This site asks a binder to satisfy exposed backbone along a β-strand, cover the hydrophobic side chains beside it, and accommodate several acidic residues nearby. The target is an alkyl hydroperoxide reductase protein from Nitrososphaerota, possibly a single domain of it. All structures and binding outcomes here are computed, not measured.

Target sequence: MSAVIGEKVPNFGVSEWVQGAPTNFDQEKDHIVLVEVFQVNCPGCFMHALPEAIEIYNKYKDEGVRVIGIATAFEDFDKNTLDNLKMLAETGEVVGETKSAFQMSGQLQEGNKLPYKIPFPLAIKEF

Starting minibinder, 65 residues: MKTKIKQVFIIRKFSPDGEAKIEVYLYDDDGKLTIIRRMKPEYEYSRELLRELVDKFLEILRKNR

The predicted pose of the binder on its target:
Amino acid sequence: MSAVIGEKVPNFGVSEWVQGAPTNFDQEKDHIVLVEVFQVNCPGCFMHALPEAIEIYNKYKDEGVRVIGIATAFEDFDKNTLDNLKMLAETGEVVGETKSAFQMSGQLQEGNKLPYKIPFPLAIKEF
Amino acid sequence: MKTKIKQVFIIRKFSPDGEAKIEVYLYDDDGKLTIIRRMKPEYEYSRELLRELVDKFLEILRKNR
């Protein structure tokens, strides 16, 4: 993704929204959009980054702040997939090292599920 | 003469080297990008930076109306 001075809203390279509706960022003046880019197979993303984004979402959602998550892949391509993102969004199930980290910390829920819900829209970045 | 900022994007992402990166895009009242800022905080401090940026730009946006 790149942005150029004098041009409109940047292209995030989204190929599909798996949770929430598509967003028209260029139509929401006086708003802040927080974009959290993550990988499905990423312990730090789920133990730190996404919880932090959820805190901002909850604190500021009535104050002109919107949050979205964009899943990408730059490694672990067998786990950083659309199917695994859909599984996360639909059932809360996590995989790979993300699953192992929550299991080791005692936080993994029954059915290999994340111990929290992501309340904002989620999409996957085109490779 | 500068136009007022009307929309802000704050993006947190990982670089291929595993460091967090924060990008801020400032758009004017014509919907055109006017300022880009890129930062590479240590990941553990990126939460505080995100909160500071949100608070700062909310104040700016409110004053700009």

The binder's first strand pairs with the target strand running from His31 to Val37. Its second and third strands meet the target's N-terminal loop, and its helix lies against a helical face of the target. This starting design is the first lead, and each mutant is built from and compared with the current lead.

## Mutant 1: position 33

Leu33 to Phe alters a third-strand residue that rests on target Ala3, Val4 and Ile5 and forms backbone hydrogen bonds with Gly6 and Glu7. The mutant ranks worse and is dropped. Phe33 holds no stable contact, and binder Lys6 loses its backbone bond to target Asp30. The rigid ring probably fits this loop poorly, which would disturb the backbone pairing too.

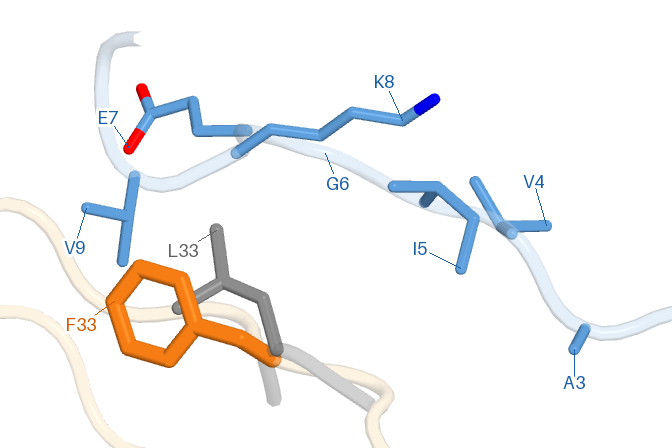
Leu33 to Phe beside target Ala3 through Val9, with the old side chain gray, the new one orange and target residues blue. In every panel, a dashed line is a polar contact in that particular model; only those that persist from model to model count as bonds in the text.

## Mutant 2: positions 14, 33 and 50

Phe14 to Tyr, Leu33 to Val and Leu50 to Met come together. Phe14 touches target Cys42 and Cys45, Leu33 holds the N-terminal loop, and helix residue Leu50 covers target Leu34 and Ile56. Predicted binding is reduced. Tyr14 only grazes target Val37 and Phe74, Val33 releases the loop, and Met50 trades target Ile56 for Glu52. The released loop is a plausible cause, though not an isolated one.

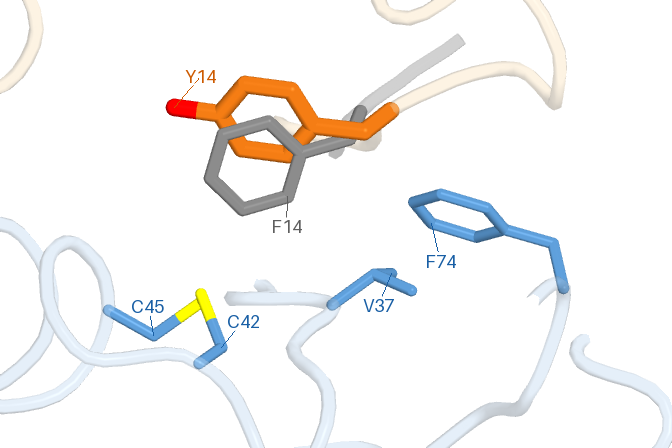
Phe14 to Tyr near target Val37, Cys42, Cys45 and Phe74.

## Mutant 3: positions 8, 12 and 61

The mutations are Val8 to Leu, Arg12 to Phe and Leu61 to Tyr. Val8 and Arg12 pair with the target strand, Arg12 also forms salt bridges with target Glu36 and Glu52, and Leu61 lies over target Asp30 through Ile32. The modelled interface deteriorates sharply. Both strand positions lose their backbone bonds, Phe12 sits against target Met1 and Val35, and Tyr61 retains only Asp30. Losing charge pairing and strand pairing together probably explains the size of the drop.

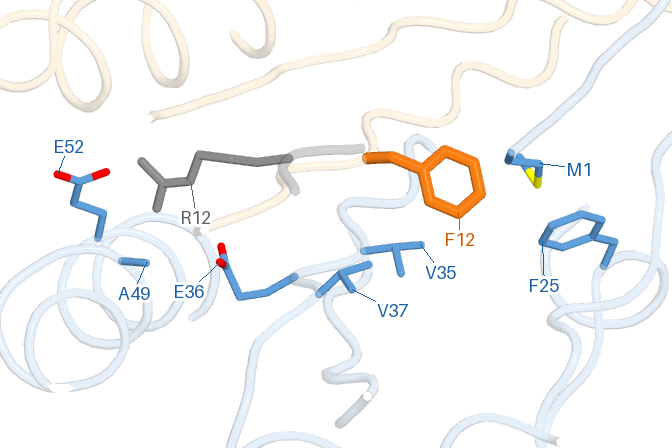
Arg12 to Phe among target residues including Val35, Glu36 and Glu52.

## Mutant 4: positions 29, 32 and 54

This mutant combines Asp29 to Trp, Lys32 to Ser and Val54 to Glu. The original residues contact target Lys29, Gly6 and Tyr60, respectively. It is a far poorer predicted binder. The model cannot place it reliably, so new contacts cannot be read. A carboxylate at position 54 may be costly in such hydrophobic surroundings, but either other mutation could contribute.

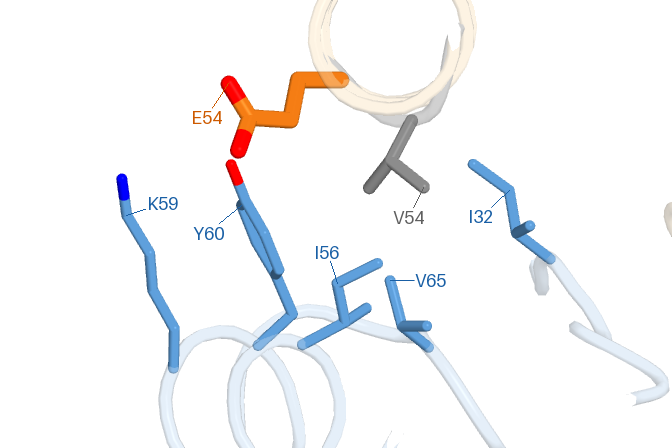
Val54 to Glu, laid onto the earlier design's pose, near target Ile32, Ile56 and Tyr60.

## Mutant 5: position 43

Tyr43 to Phe removes the hydroxyl from a helix residue that leans on target His48 and hydrogen-bonds to the backbone of Ala49. Predicted binding is essentially unchanged, and Tyr stays. Phe43 keeps the His48 contact without the hydrogen bond, suggesting that this bond adds little.

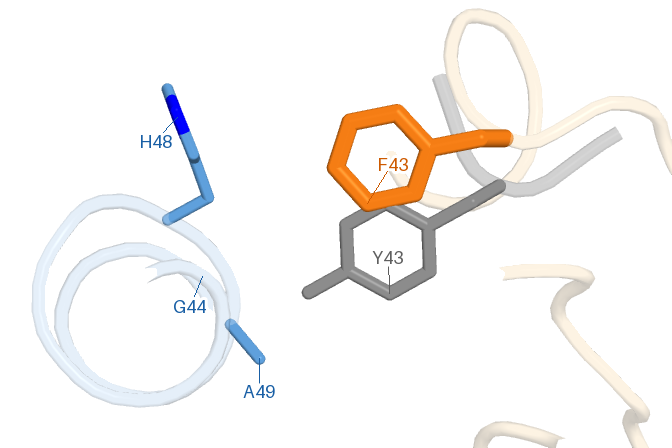
Tyr43 to Phe beside target Gly44, His48 and Ala49.

## Mutant 6: positions 10, 11 and 51

Ile10 to Phe and Ile11 to Tyr accompany Arg51 to Asn. Ile10 contacts target Ile32 and Leu34, Ile11 meets target Met1, Phe12 and Val35, and Arg51 pairs with target Glu55. The combination ranks far worse. Phe10 preserves its contacts, but Tyr11 loses Phe12, the salt bridge disappears, and binder Phe57 and Leu61 lose packing. Bulkier strand residues may displace the helix just as it loses a charged tether.

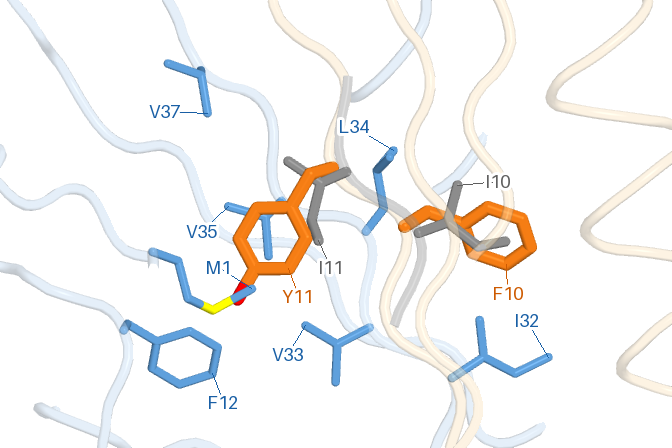
Ile10 to Phe and Ile11 to Tyr with target Met1, Phe12 and Ile32 through Val35.

## Mutant 7: position 65

Arg65 to Glu reverses the charge of the binder's terminal side chain, which only brushes target Asp30. The mutant ranks about level and is not kept. Glu65 finds no lasting partner, as might be expected at a solvent-exposed chain end.

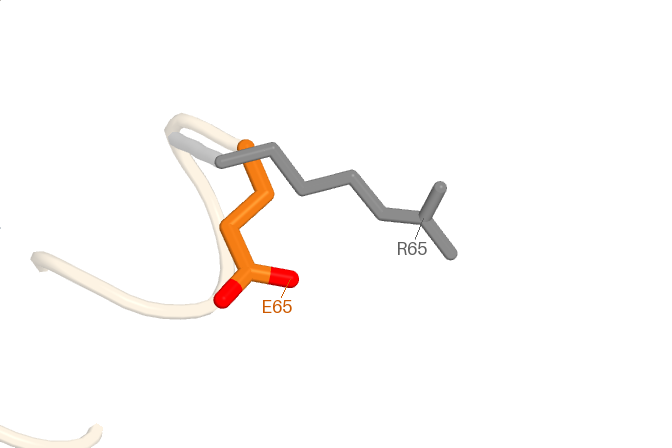
Arg65 to Glu, with no target residue close enough to draw.

## Mutant 8: position 54

Val54 to Ile adds one carbon to a helix residue touching target Tyr60. The modelled interface improves, and this mutant becomes the current lead. Ile54 reaches target Ile32 and Ile56 as well as Tyr60, while binder Val8 also gains contact with Ile32. The longer side chain probably fills hydrophobic space between the target's strand and helix.

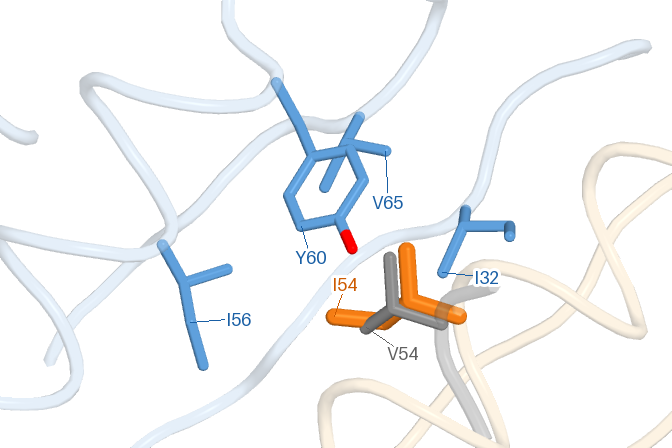
Val54 to Ile among target Ile32, Ile56, Tyr60 and Val65.

## Mutant 9: position 14

Phe14 to Leu replaces a ring that, in the current lead, sits on target Gly44 and Cys45. Predicted binding holds steady, and Phe remains. Leu14 touches only Gly44, so an aromatic ring appears dispensable here.

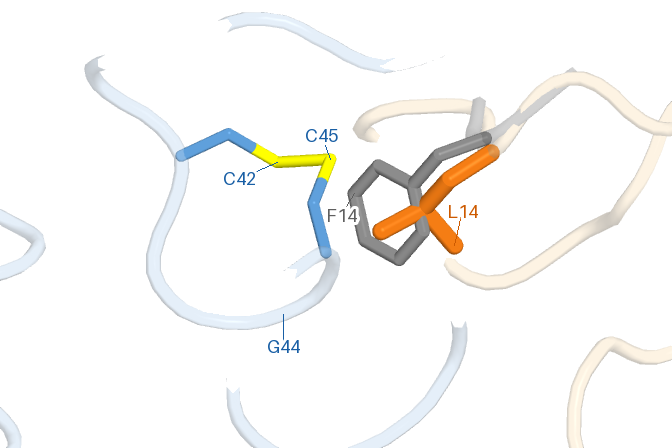
Phe14 to Leu near target Cys42, Gly44 and Cys45.

## Mutant 10: position 13

Lys13 to Tyr changes a first-strand residue lying against target Val37. The ranking scarcely moves, leaving the current lead in place. Tyr13 makes the same contact, which seems not to need a positive charge.

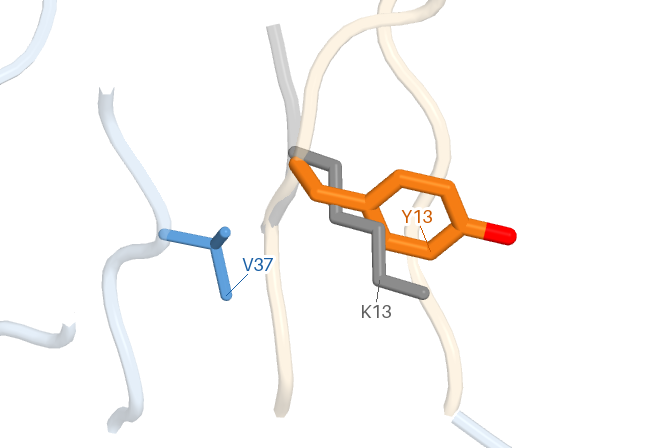
Lys13 to Tyr beside target Val37.

## Mutant 11: positions 33, 36 and 58

Here the mutations are Leu33 to Trp, Ile36 to Leu and Leu58 to Gln. Leu33 and Ile36 share target Ala3 and Ile5, while Leu58 nestles among target Ile32, Tyr60, Glu63 and Val65. The result is a poorer predicted binder. Trp33 shifts to target Val9 without its backbone bonds, and Leu36 disengages. Gln58 keeps most of the packing and hydrogen-bonds to Glu63, so the loosened loop seems the likelier cause.

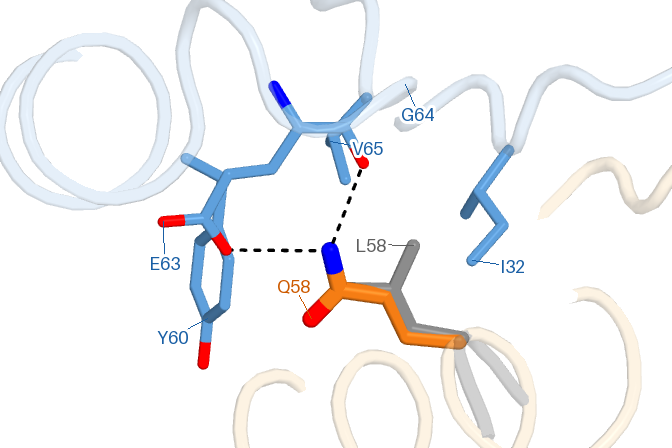
Leu58 to Gln among target Ile32, Tyr60, Glu63 and Val65.

## Mutant 12: positions 13, 14 and 33

Lys13 to Arg, Phe14 to Ile and Leu33 to Val affect contacts with target Val37, with Gly44 and Cys45, and with the N-terminal loop, respectively. The mutant ranks worse. Arg13 retains Val37 and Ile14 meets target Cys45 and Ala49, but Val33 merely skims the loop, and binder Ile36 loses target Ile5. Valine may be too short to do leucine's job.

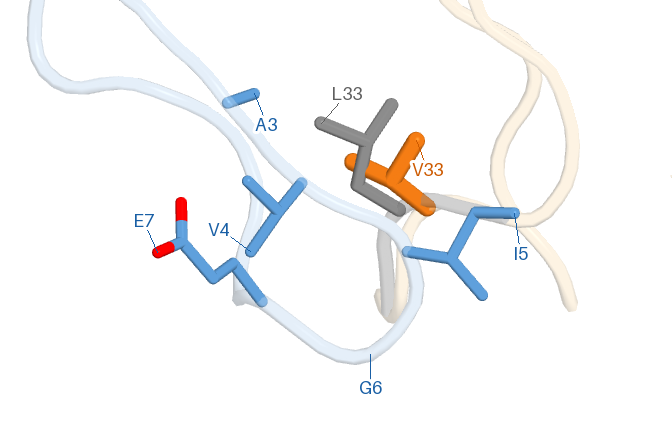
Leu33 to Val alongside target Ala3 through Glu7.

## Mutant 13: position 32

Lys32 to Asn shortens a third-strand side chain resting on target Gly6. Predicted binding is about the same, so Lys is retained. Asn32 instead hydrogen-bonds to target Lys8, apparently an even exchange.

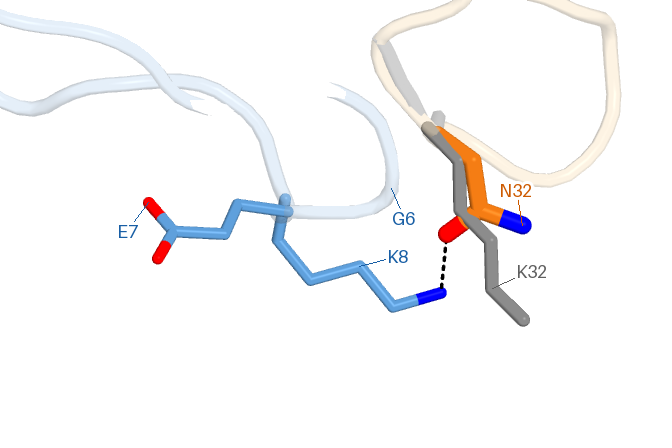
Lys32 to Asn near target Gly6, Glu7 and Lys8.

## Mutant 14: positions 12, 50 and 58

Arg12 to Asn joins Leu50 to Trp and Leu58 to Trp. Arg12 bridges target Glu36 and Glu52, and the leucines cover the patch that includes target Ile32, Leu34, Ile56 and Tyr60. Predicted binding is greatly reduced. Asn12 keeps the backbone pairing and hydrogen-bonds to Glu36, but both salt bridges vanish. Trp50 retains its partners, while Trp58 leaves target Tyr60 and Val65. Lost charge pairing and oversized rings may both contribute.

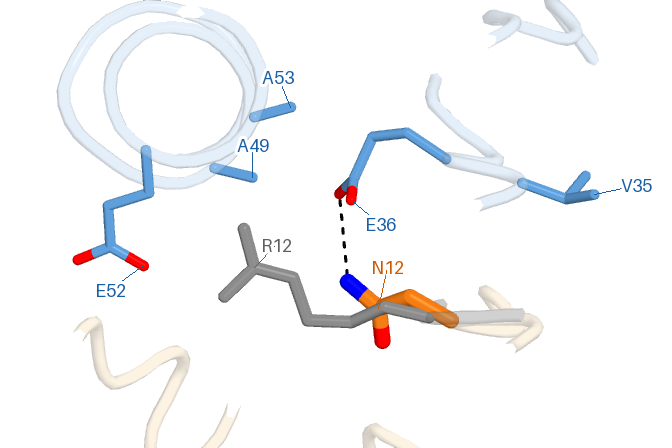
Arg12 to Asn near target Glu36, Ala49 and Glu52.

## Mutant 15: position 55

Asp55 to Glu lengthens a binder helix residue that touches and hydrogen-bonds to target Tyr60. The mutant ranks alongside the current lead and is not adopted. Both interactions persist, suggesting that either carboxylate can reach the tyrosine.

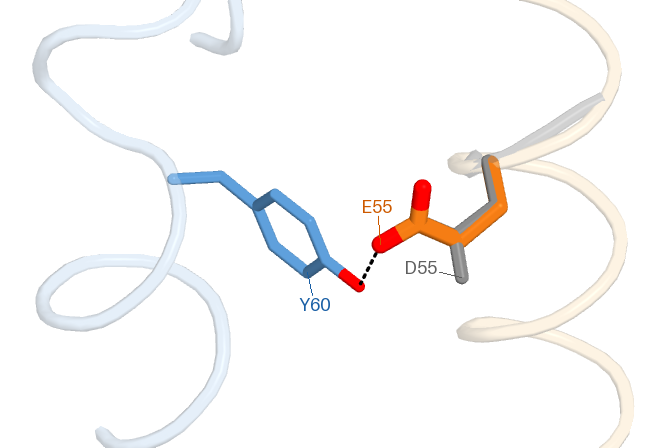
Asp55 to Glu beside target Tyr60.

## Mutant 16: position 65

Arg65 to Glu returns, now with Ile54 present and Arg65 still in marginal contact with target Asp30. Predicted binding is again effectively unchanged, and Arg stays. Glu65 just reaches target His31, while binder Lys6 swaps its salt bridge from target Asp30 to Glu28. This edge of the interface seems able to rearrange at little cost.

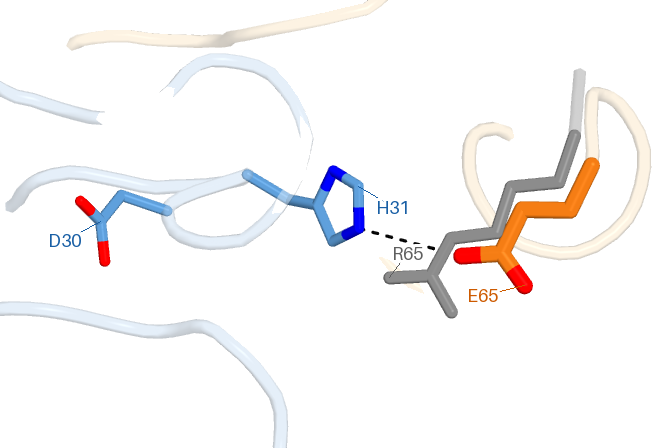
Arg65 to Glu near target Asp30 and His31.

## Mutant 17: positions 9, 13 and 35

Phe9 to Ile, Lys13 to Gln and Ile35 to Asp are made together. Phe9 contacts target Val9, Phe12, Phe25 and Val33, Lys13 lies on target Val37, and Ile35 grazes target Ile5. Predicted binding is improved, and all three mutations enter the current lead. Ile9 keeps only Phe12, Gln13 and Asp35 match their predecessors' contacts, and binder Ile11 gains target Met1. These contacts do not explain the gain, and no single mutation can take the credit.

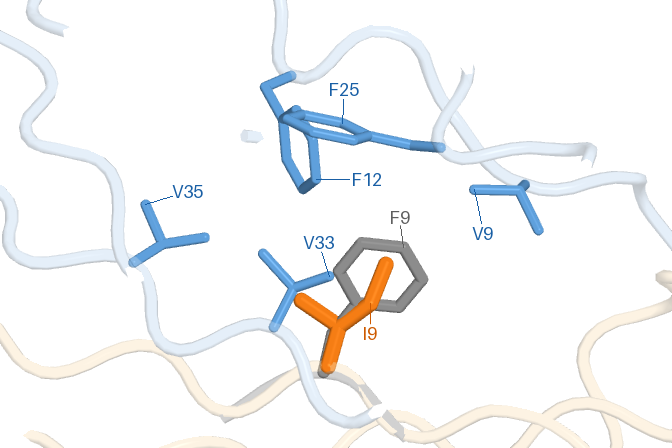
Phe9 to Ile among target Val9, Phe12, Phe25 and Val33.

## What the predictions favor

Mutant 17 is the best design overall and a better predicted binder than the start. It carries Phe9 to Ile, Lys13 to Gln, Ile35 to Asp and Val54 to Ile.

Final sequence: MKTKIKQVIIIRQFSPDGEAKIEVYLYDDDGKLTDIRRMKPEYEYSRELLRELIDKFLEILRKNR

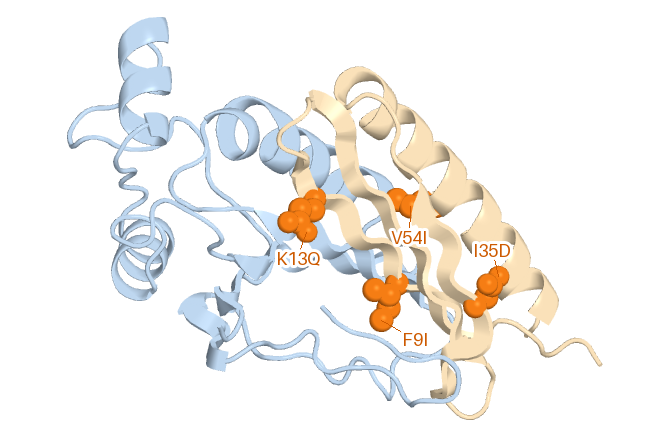
The final complex, with the target pale blue, the binder pale orange and side chains that differ from the start as orange spheres.

The predictions favor a binder strand whose positions 8, 10 and 12 pair with the target backbone, with Arg12 reaching target Glu36 and Glu52. Both mutants lacking that arginine rank far worse, although each carries other mutations. At the target's N-terminal loop they favor Leu33, since every replacement tried loses the backbone bonds there.

On the binder helix, the models favor medium aliphatic side chains at 50, 54 and 58, with Arg51 and Arg62 facing the target's acids. Ile54 is the only gain traced to one mutation, though in the final model it retains only its contact with target Tyr60. Binder positions 13, 14, 32, 43, 55 and 65 tolerate the single substitutions tried.

The predictions argue against aromatic or shorter residues at 33. Less certainly, because the evidence comes from combined mutations, they also disfavor removing the charge at 12, placing an acid at 54, and crowding the strand or helix with large rings.